A lone proline, flanked by a leucine and a phenylalanine, stands out in the site we are studying. The target is a nucleotidyltransferase domain protein from Eubacteriales, and the binder is a helical miniprotein of 76 residues. Every structure and outcome here is computed, and none is measured.

Target: MKMHSQEQIQTITKEIVDEVIQLLQENVYKIVLYGSYARGDFTKESDIDVLILLNCDKEQVMKYRKQISRLSSRIGLKNDVEVSLLLRDRETFEKQGDTLPFYKNVKKEGVALYE

Starting binder: MSRRRRRRRRRFRRRRRRRRLRKIFRLLREFVRFFRKRFRKFRRTGDDSILSIIITAFITFFDDILAELADVLDDR

This is the structural model for those sequences.
């Protein structure tokens, strides 16, 4: 796995945002970079972690998971980096945001890529 | 498609599968810590709202794990 520069990471995250918006369009509420890349302490073994918040309900989120998984694999292969795209309905994120450690951390340190 | 491009794609897919399995185990470990912490608090305080939080969190966590597992099984 190759260590990418900040400029390369910005290009990859822009590609992620553009592809996600193209696929899901008006369903996208927010896209957030989290984890080591948002904190700035990433290594060559780190995933680019992205949370995609959707306006649709939990059942409709499930319909998009396979398409999003394929998108993350394609972008990851193209750029030789592991890309982790997590889909979540907005309601669950807002209800769980102050409870589950994961969602608290996203709210604390996440960097908005699209809103 | 060239043989080199096909081999590169296979290596990437194997690495991705391994990393997703590690992620699943990490998520499981994190959830167990969350559960123990909240359950201890419930036992200490008797606050039934903590049980509601645990149940809702478990449902959300379980859905996430099933989605990750389905993706791993499909990525052959």
């Amino acid at each position: 796995m190759k260590m990418h520069s900040q400029e390369q990471i910005q290009t990859i995250t822009k590609e992620i945002v553009d592809e996600v918006i193209q696929l899901l369009q008006e369903n996208v509420y927010k896209i957030v970079l989290y984890g080591s890349y948002a904190r700035g302490d990433f290594t060559k073994e780190s995933d680019i972690d992205v949370l995609i918040l959707l306006n649709c309900d939990k059942e409709q989120v499930m319909k998009y998971r396979k398409q999003i998984s394929r998108l993350s694999s394609r972008i990851g292969l193209k750029n030789d980096v592991e890309v982790s795209l997590l889909l979540r309905d907005r309601e669950t994120f807002e209800k769980q945001g102050d409870t589950l450690p994961f969602y608290k951390n996203v709210k604390k340190e996440g960097v908005a890529l699209y809103e | 498609m060239s043989r080199r491009r096909r081999r590169r794609r296979r290596r990437f897919r194997r690495r991705r599968r391994r990393r997703r399995l590690r992620k699943i185990f990490r998520l499981l470990r994190e959830f167990v810590r969350f559960f123990r912490k909240r359950f201890r608090k419930f036992r200490r305080t008797g606050d039934d709202s903590i049980l509601s939080i645990i149940i809702t969190a478990f449902i959300t966590f379980f859905d996430d794990i099933l989605a990750e597992l389905a993706d791993v099984l499909d990525d052959r």

Each variant carries mutations in the binder and is compared with its parent, the best design so far, which we call the incumbent.

Problem: Does the Arg13→Phe variant show enhanced predicted affinity over the starting binder?

Solution: Yes, enhanced, and it becomes the incumbent. Arg13, in the first helix, has no steady partner, whereas phenylalanine rests against target Ser73. The new packing apparently outweighs losses elsewhere, including the salt bridge from binder Asp74 to target Lys66.

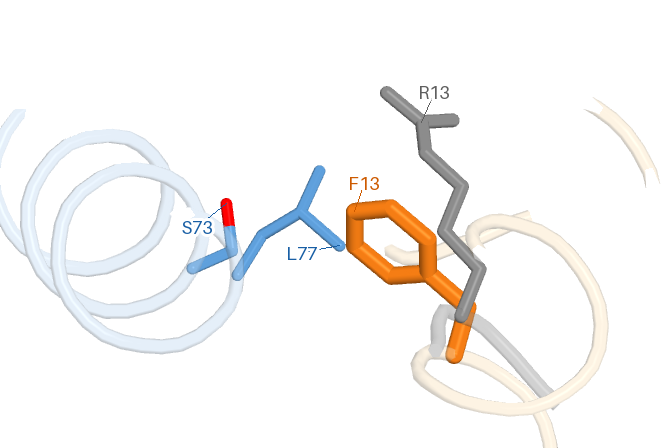
Arg13→Phe, with the old side chain gray, the new one orange, and target Ser73 and Leu77 blue. Throughout, dashed lines are the polar contacts of just the one model drawn; the text follows the consensus of the predictions, so the two can differ.

Problem: A quick check on Phe61→Leu: gain, loss, or wash?

Solution: A predicted wash, so the incumbent stays. Phe61, in the second helix, only grazes target Leu100 and leucine finds no lasting contact, so there seems little to lose.

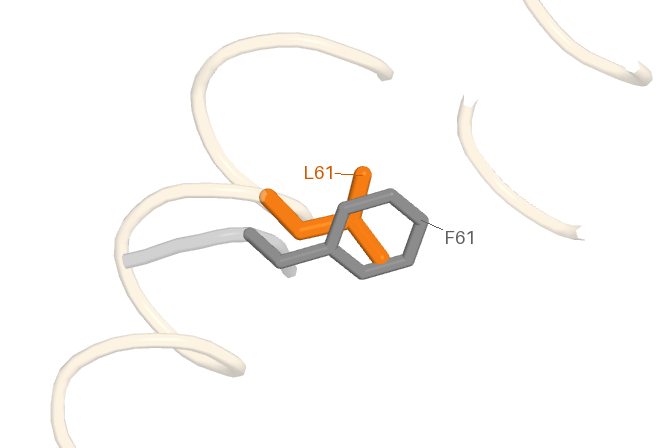
Phe61→Leu, with no target residue near enough to draw.

Problem: Say we build in Phe34→Tyr and Thr56→Glu. Gain, loss, or no real change?

Solution: A predicted gain, and both are kept. Tyrosine lies against target Thr99 and Pro101, as phenylalanine does. Thr56 merely brushes target Gln96, while the longer, negative glutamate forms a salt bridge with target Lys95. That bridge may help, but neither mutation is tested alone.

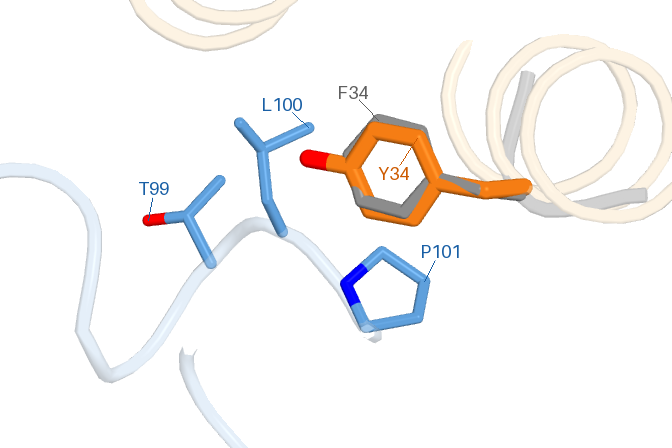
Phe34→Tyr with target Thr99, Leu100 and Pro101.

Problem: How does Arg16→Lys change affinity for the target?

Solution: It is predicted to lower it, so Arg16 stays. This first-helix arginine hydrogen-bonds to target Ser72 and the backbone of target Ser69 and Val83. Lysine trades those bonds for a salt bridge with target Glu82. Charge alone seems a poor substitute for arginine's broad array of donors.

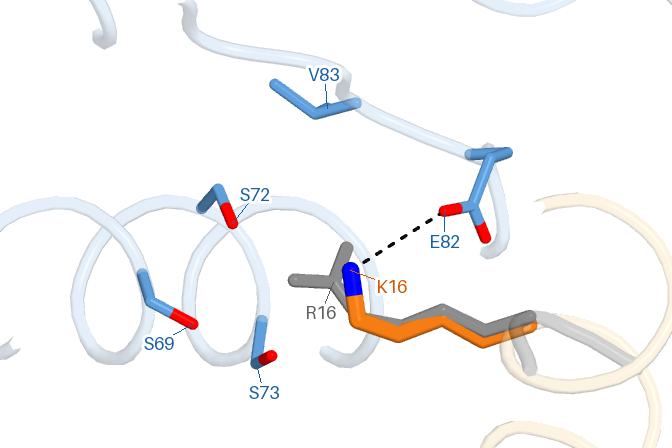
Arg16→Lys with target Ser69, Ser72, Ser73, Glu82 and Val83.

Problem: Rate Tyr34→Trp: helps, hurts, or neutral?

Solution: It helps predicted binding and is carried forward. Tryptophan keeps tyrosine's packing against target Thr99 and Pro101 and adds a hydrogen bond to that threonine's backbone. A broad ring with its own donor plausibly suits this turn of the target chain.

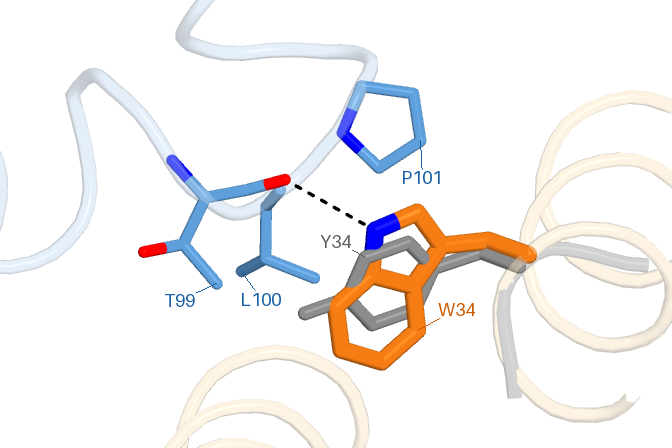
Tyr34→Trp with target Thr99, Leu100 and Pro101.

Problem: Is the Arg9→Glu variant predicted to bind more tightly than the incumbent?

Solution: No, comparably, and it is set aside. Early in the first helix, arginine skims target Leu77 and glutamate settles against it, but leucine offers neither charge a partner.

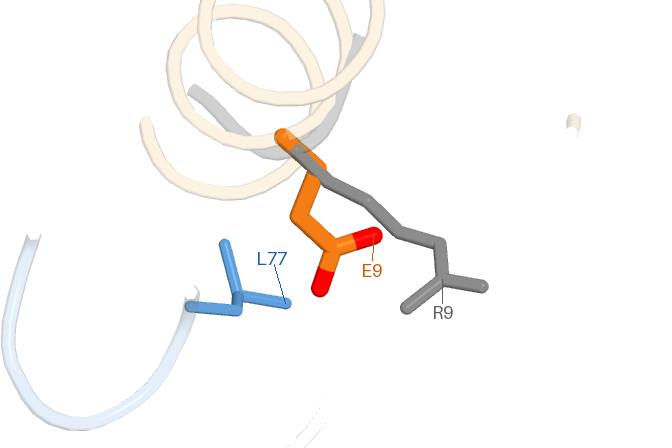
Arg9→Glu beside target Leu77.

Problem: Take Arg8→Tyr with Glu68→Asp: gain, loss, or wash?

Solution: A computed gain, giving a new incumbent. Tyrosine retains arginine's hydrogen bond to the backbone of target Leu77, packs against that residue and target Asp80, and hydrogen-bonds to the latter. In the second helix, Glu68 hardly reaches target Leu86, whereas the shorter aspartate forms salt bridges with target Arg65 and Arg88. Either mutation, or both, could be responsible.

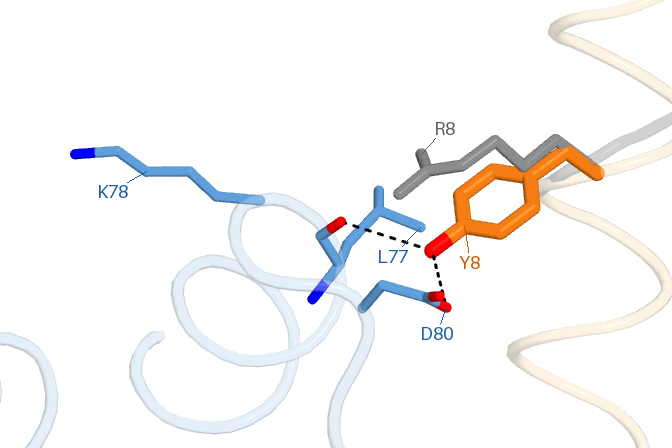
Arg8→Tyr with target Leu77, Lys78 and Asp80.

Problem: Suppose we introduce Asp71→Asn. Does binding rise, fall, or hold?

Solution: It is predicted to fall, so Asp71 stays. Asparagine still touches target Arg65 but cannot keep aspartate's salt bridge, and binder Asp68 loses its own bridge to that arginine. The charge appears to matter at this end of the second helix.

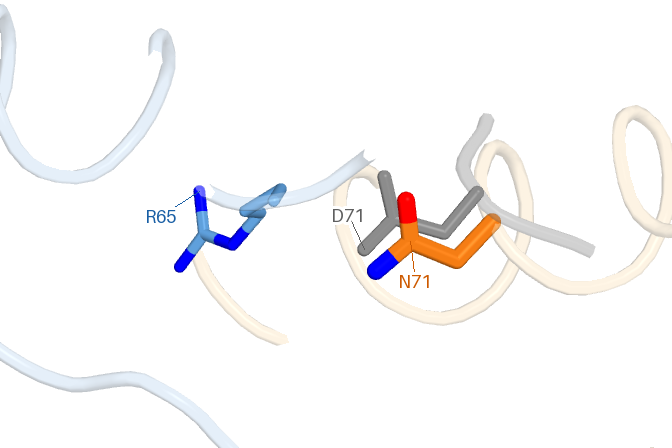
Asp71→Asn beside target Arg65.

Problem: How do Ala70→Leu and Asp71→Asn together change affinity?

Solution: Predicted affinity drops sharply, and neither is kept. Position 71 gives up its bridge to target Arg65 and rests on target Ser69, while binder Asp64 loses its bridge to target Lys58. Since Asp71→Asn alone costs less, leucine seems to add harm. Neither residue at 70 contacts the target steadily, so the reason is unclear.

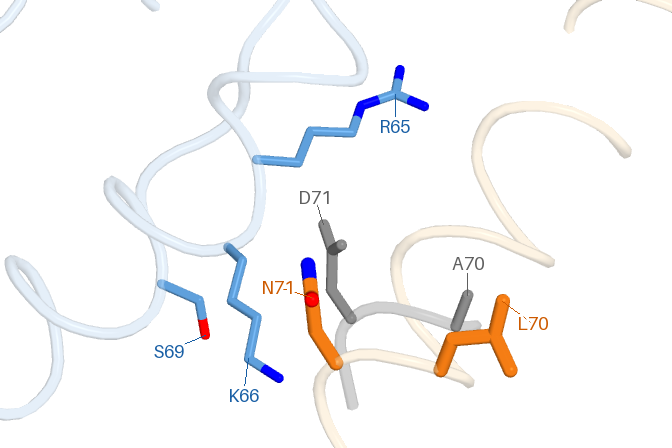
Ala70→Leu and Asp71→Asn with target Arg65, Lys66 and Ser69.

Problem: Rate Arg9→Glu now that the binder carries Tyr8: helps, hurts, or neutral?

Solution: Neutral again in the prediction, so Arg9 remains. Both side chains lean on target Leu77. Binder Phe13 gains contact with that leucine while binder Tyr8 loses the hydrogen bond to its backbone, changes that may cancel.

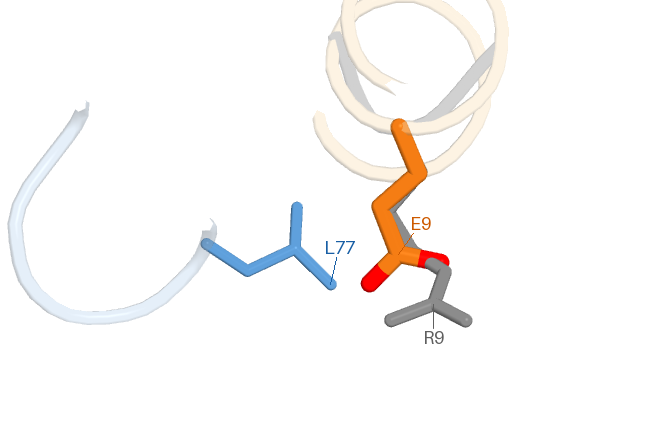
Arg9→Glu beside target Leu77.

Problem: Does a variant with Asp68→Asn and Asp75→Ser show enhanced predicted affinity?

Solution: No, diminished, and the incumbent stands. Neutral asparagine forfeits the salt bridges to target Arg65 and Arg88. In the binder's tail, serine loses only a glancing contact with target Ser69. The lost bridges are the likelier cause, though the mutations are not separated.

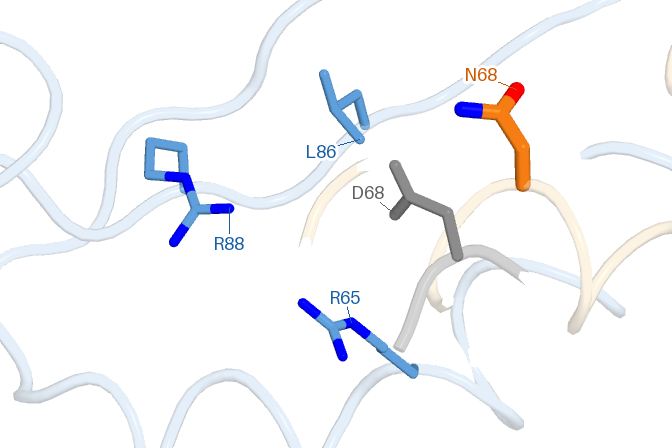
Asp68→Asn with target Arg65, Leu86 and Arg88.

Problem: A quick check on Glu56→Ser with Asp63→Glu: gain, loss, or wash?

Solution: A modelled wash, and neither is adopted. In this incumbent Glu56 only brushes target Lys95 and Gln96, so serine sacrifices no bridge as it hydrogen-bonds to the glutamine. Either acid at 63 lies against target Lys58.

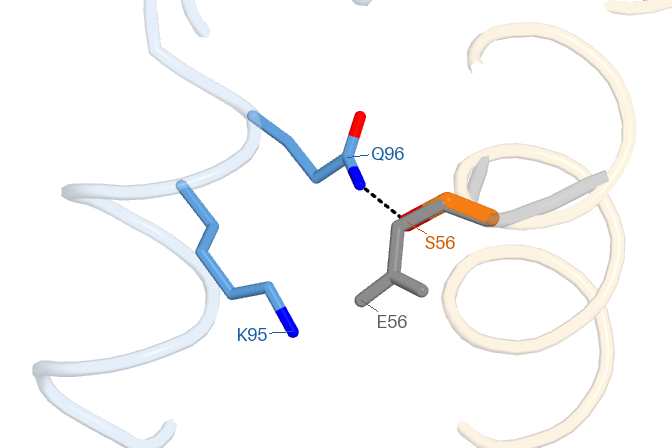
Glu56→Ser with target Lys95 and Gln96.

Problem: Say we put Arg76→Pro into the binder. Gain, loss, or no real change?

Solution: No real change is predicted, and Arg76 stays. Neither side chain at the binder's C-terminus engages the target consistently.

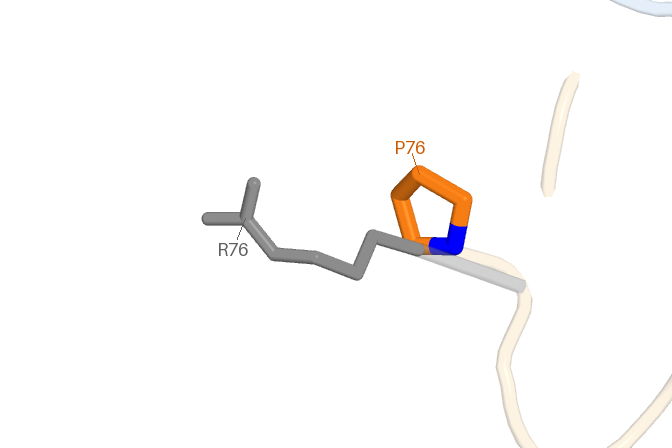
Arg76→Pro, with no target residue near enough to draw.

Problem: What do Arg16→Val and Phe61→Tyr do to affinity?

Solution: They are expected to lower it, and both are dropped. Valine still touches target Glu82 but loses arginine's salt bridge to it and the hydrogen bonds to target Ser69 and Ser72. Tyrosine expands a faint contact with target Leu100 into packing against target Leu100, Phe102 and Tyr103. Given the lysine variant, losing arginine is the likelier culprit, although tyrosine is untested alone.

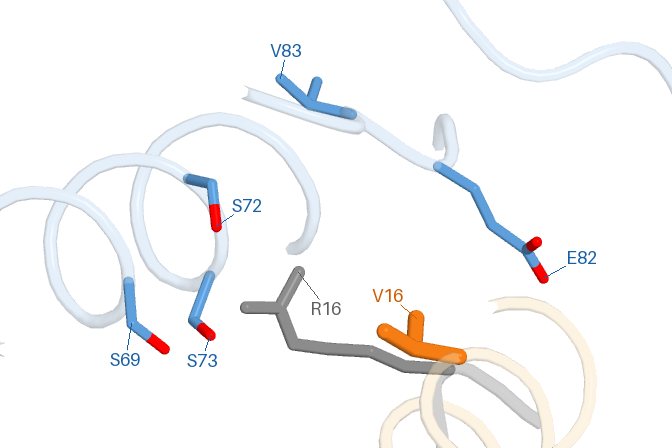
Arg16→Val with target Ser69, Ser72, Ser73, Glu82 and Val83.

Problem: Rate Arg19→Glu with Arg20→Trp: helps, hurts, or neutral?

Solution: The pair hurts predicted binding badly and is discarded. In the incumbent, Arg19 forms salt bridges with target Glu45 and Asp47, and Arg20 hydrogen-bonds to target Ser69. The variant cannot be placed on the target with confidence, so its contacts are unknown. Glutamate may be repelled by the acidic loop, tryptophan may not fit, or both.

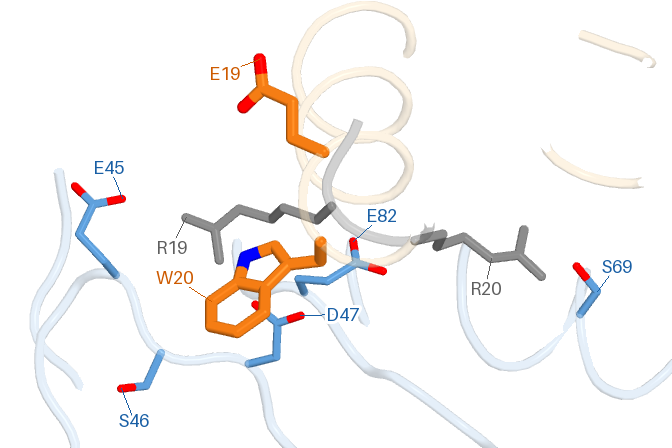
Arg19→Glu and Arg20→Trp, laid onto the incumbent's pose, with target Glu45, Ser46, Asp47, Ser69 and Glu82.

Problem: Does Arg3→Ile enhance predicted affinity over the incumbent?

Solution: No, it is comparable and is not kept. Near the binder's N-terminus, neither residue finds a regular partner on the target.

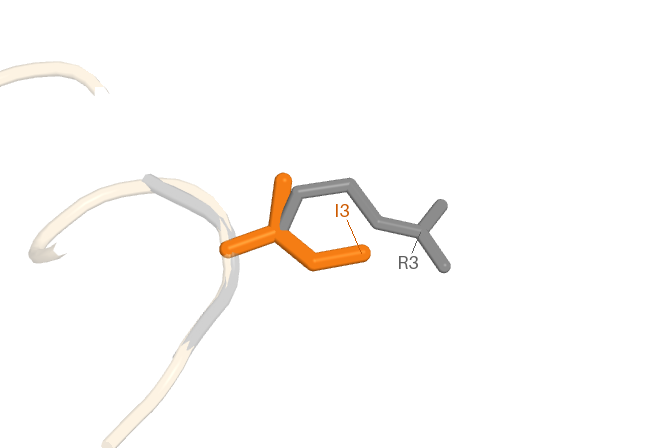
Arg3→Ile, with no target residue near enough to draw.

Problem: Consider Phe31→Leu with Ala67→Gly: gain, loss, or wash?

Solution: A predicted loss, so the incumbent holds. Phe31 sits against target Leu100, which leucine scarcely reaches. Glycine gives up alanine's packing against target Met62 and Arg65, though its backbone hydrogen-bonds to that arginine. Both mutations remove nonpolar contact, and glycine may loosen the helix, so either could be to blame.

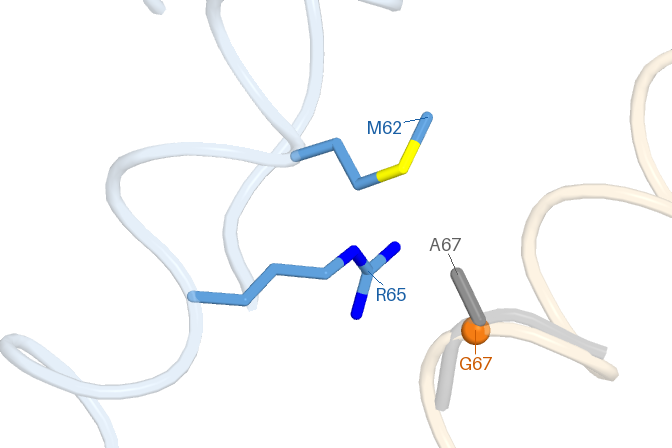
Ala67→Gly with target Met62 and Arg65.

Problem: Suppose we make Asp64→Phe. Does binding rise, fall, or hold?

Solution: Predicted binding falls steeply, so Asp64 stays. Despite lying near target Asp89, this second-helix aspartate forms salt bridges with target Lys58 and Arg88. Phenylalanine packs against both and against target Met62, but nonpolar bulk apparently cannot replace the charge pairing.

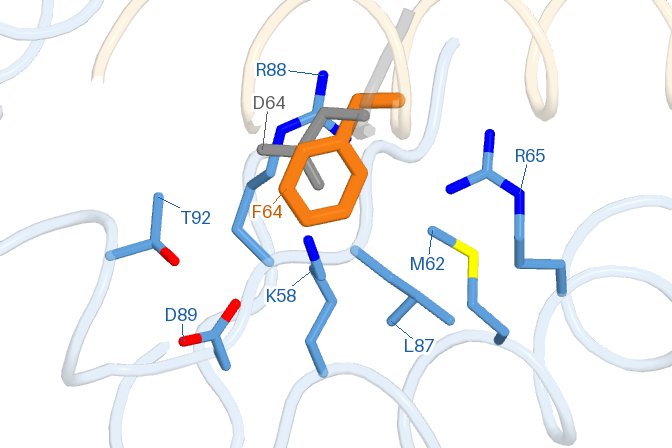
Asp64→Phe with target residues including Lys58, Met62, Arg88 and Asp89.

Problem: How does Arg15→Tyr change affinity?

Solution: It is predicted to leave it about the same, and Arg15 remains. This first-helix arginine only skims target Met1, and tyrosine holds no contact, so little seems at stake.

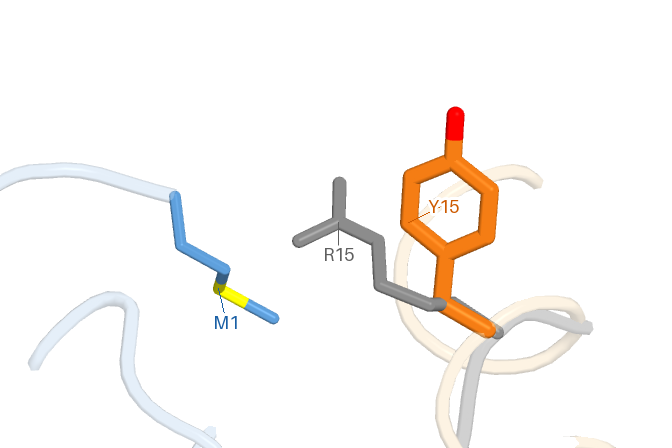
Arg15→Tyr beside target Met1.

The best design overall carries Arg8→Tyr, Arg13→Phe, Phe34→Trp (by way of tyrosine), Thr56→Glu and Glu68→Asp. It is predicted to bind far better than the start, with a confidently modelled interface.

Final binder: MSRRRRRYRRRFFRRRRRRRLRKIFRLLREFVRWFRKRFRKFRRTGDDSILSIIIEAFITFFDDILADLADVLDDR

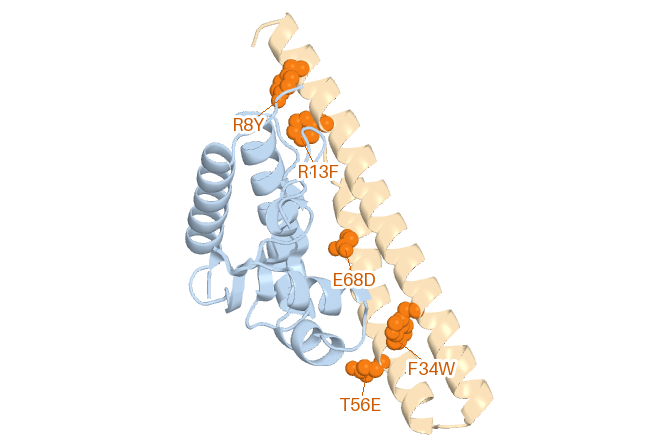
The final complex, with the target pale blue, the binder pale orange, and side chains that differ from the start as orange spheres.

What, then, does this target want? Along the binder's first helix, the predictions favor arginine at 16, hydrogen-bonding around target Ser69 and Ser72, phenylalanine at 13 against target Ser73, and tryptophan at 34 against target Thr99 and Pro101. On the weaker evidence of paired mutations, they also favor tyrosine at 8, phenylalanine at 31, and arginines at 19 and 20, with 19 facing the target's acidic loop.

Along the second helix, they favor aspartates at 64, 71 and probably 68, facing the basic patch of target Lys58, Arg65 and Arg88, with alanine perhaps preferable to glycine at 67. Binder positions 3, 9, 15 and 76 tolerate the mutations tried. The changes to avoid, by these predictions, are replacing Arg16, neutralizing those aspartates, turning an acid toward the acidic loop, and trading salt bridges for nonpolar bulk.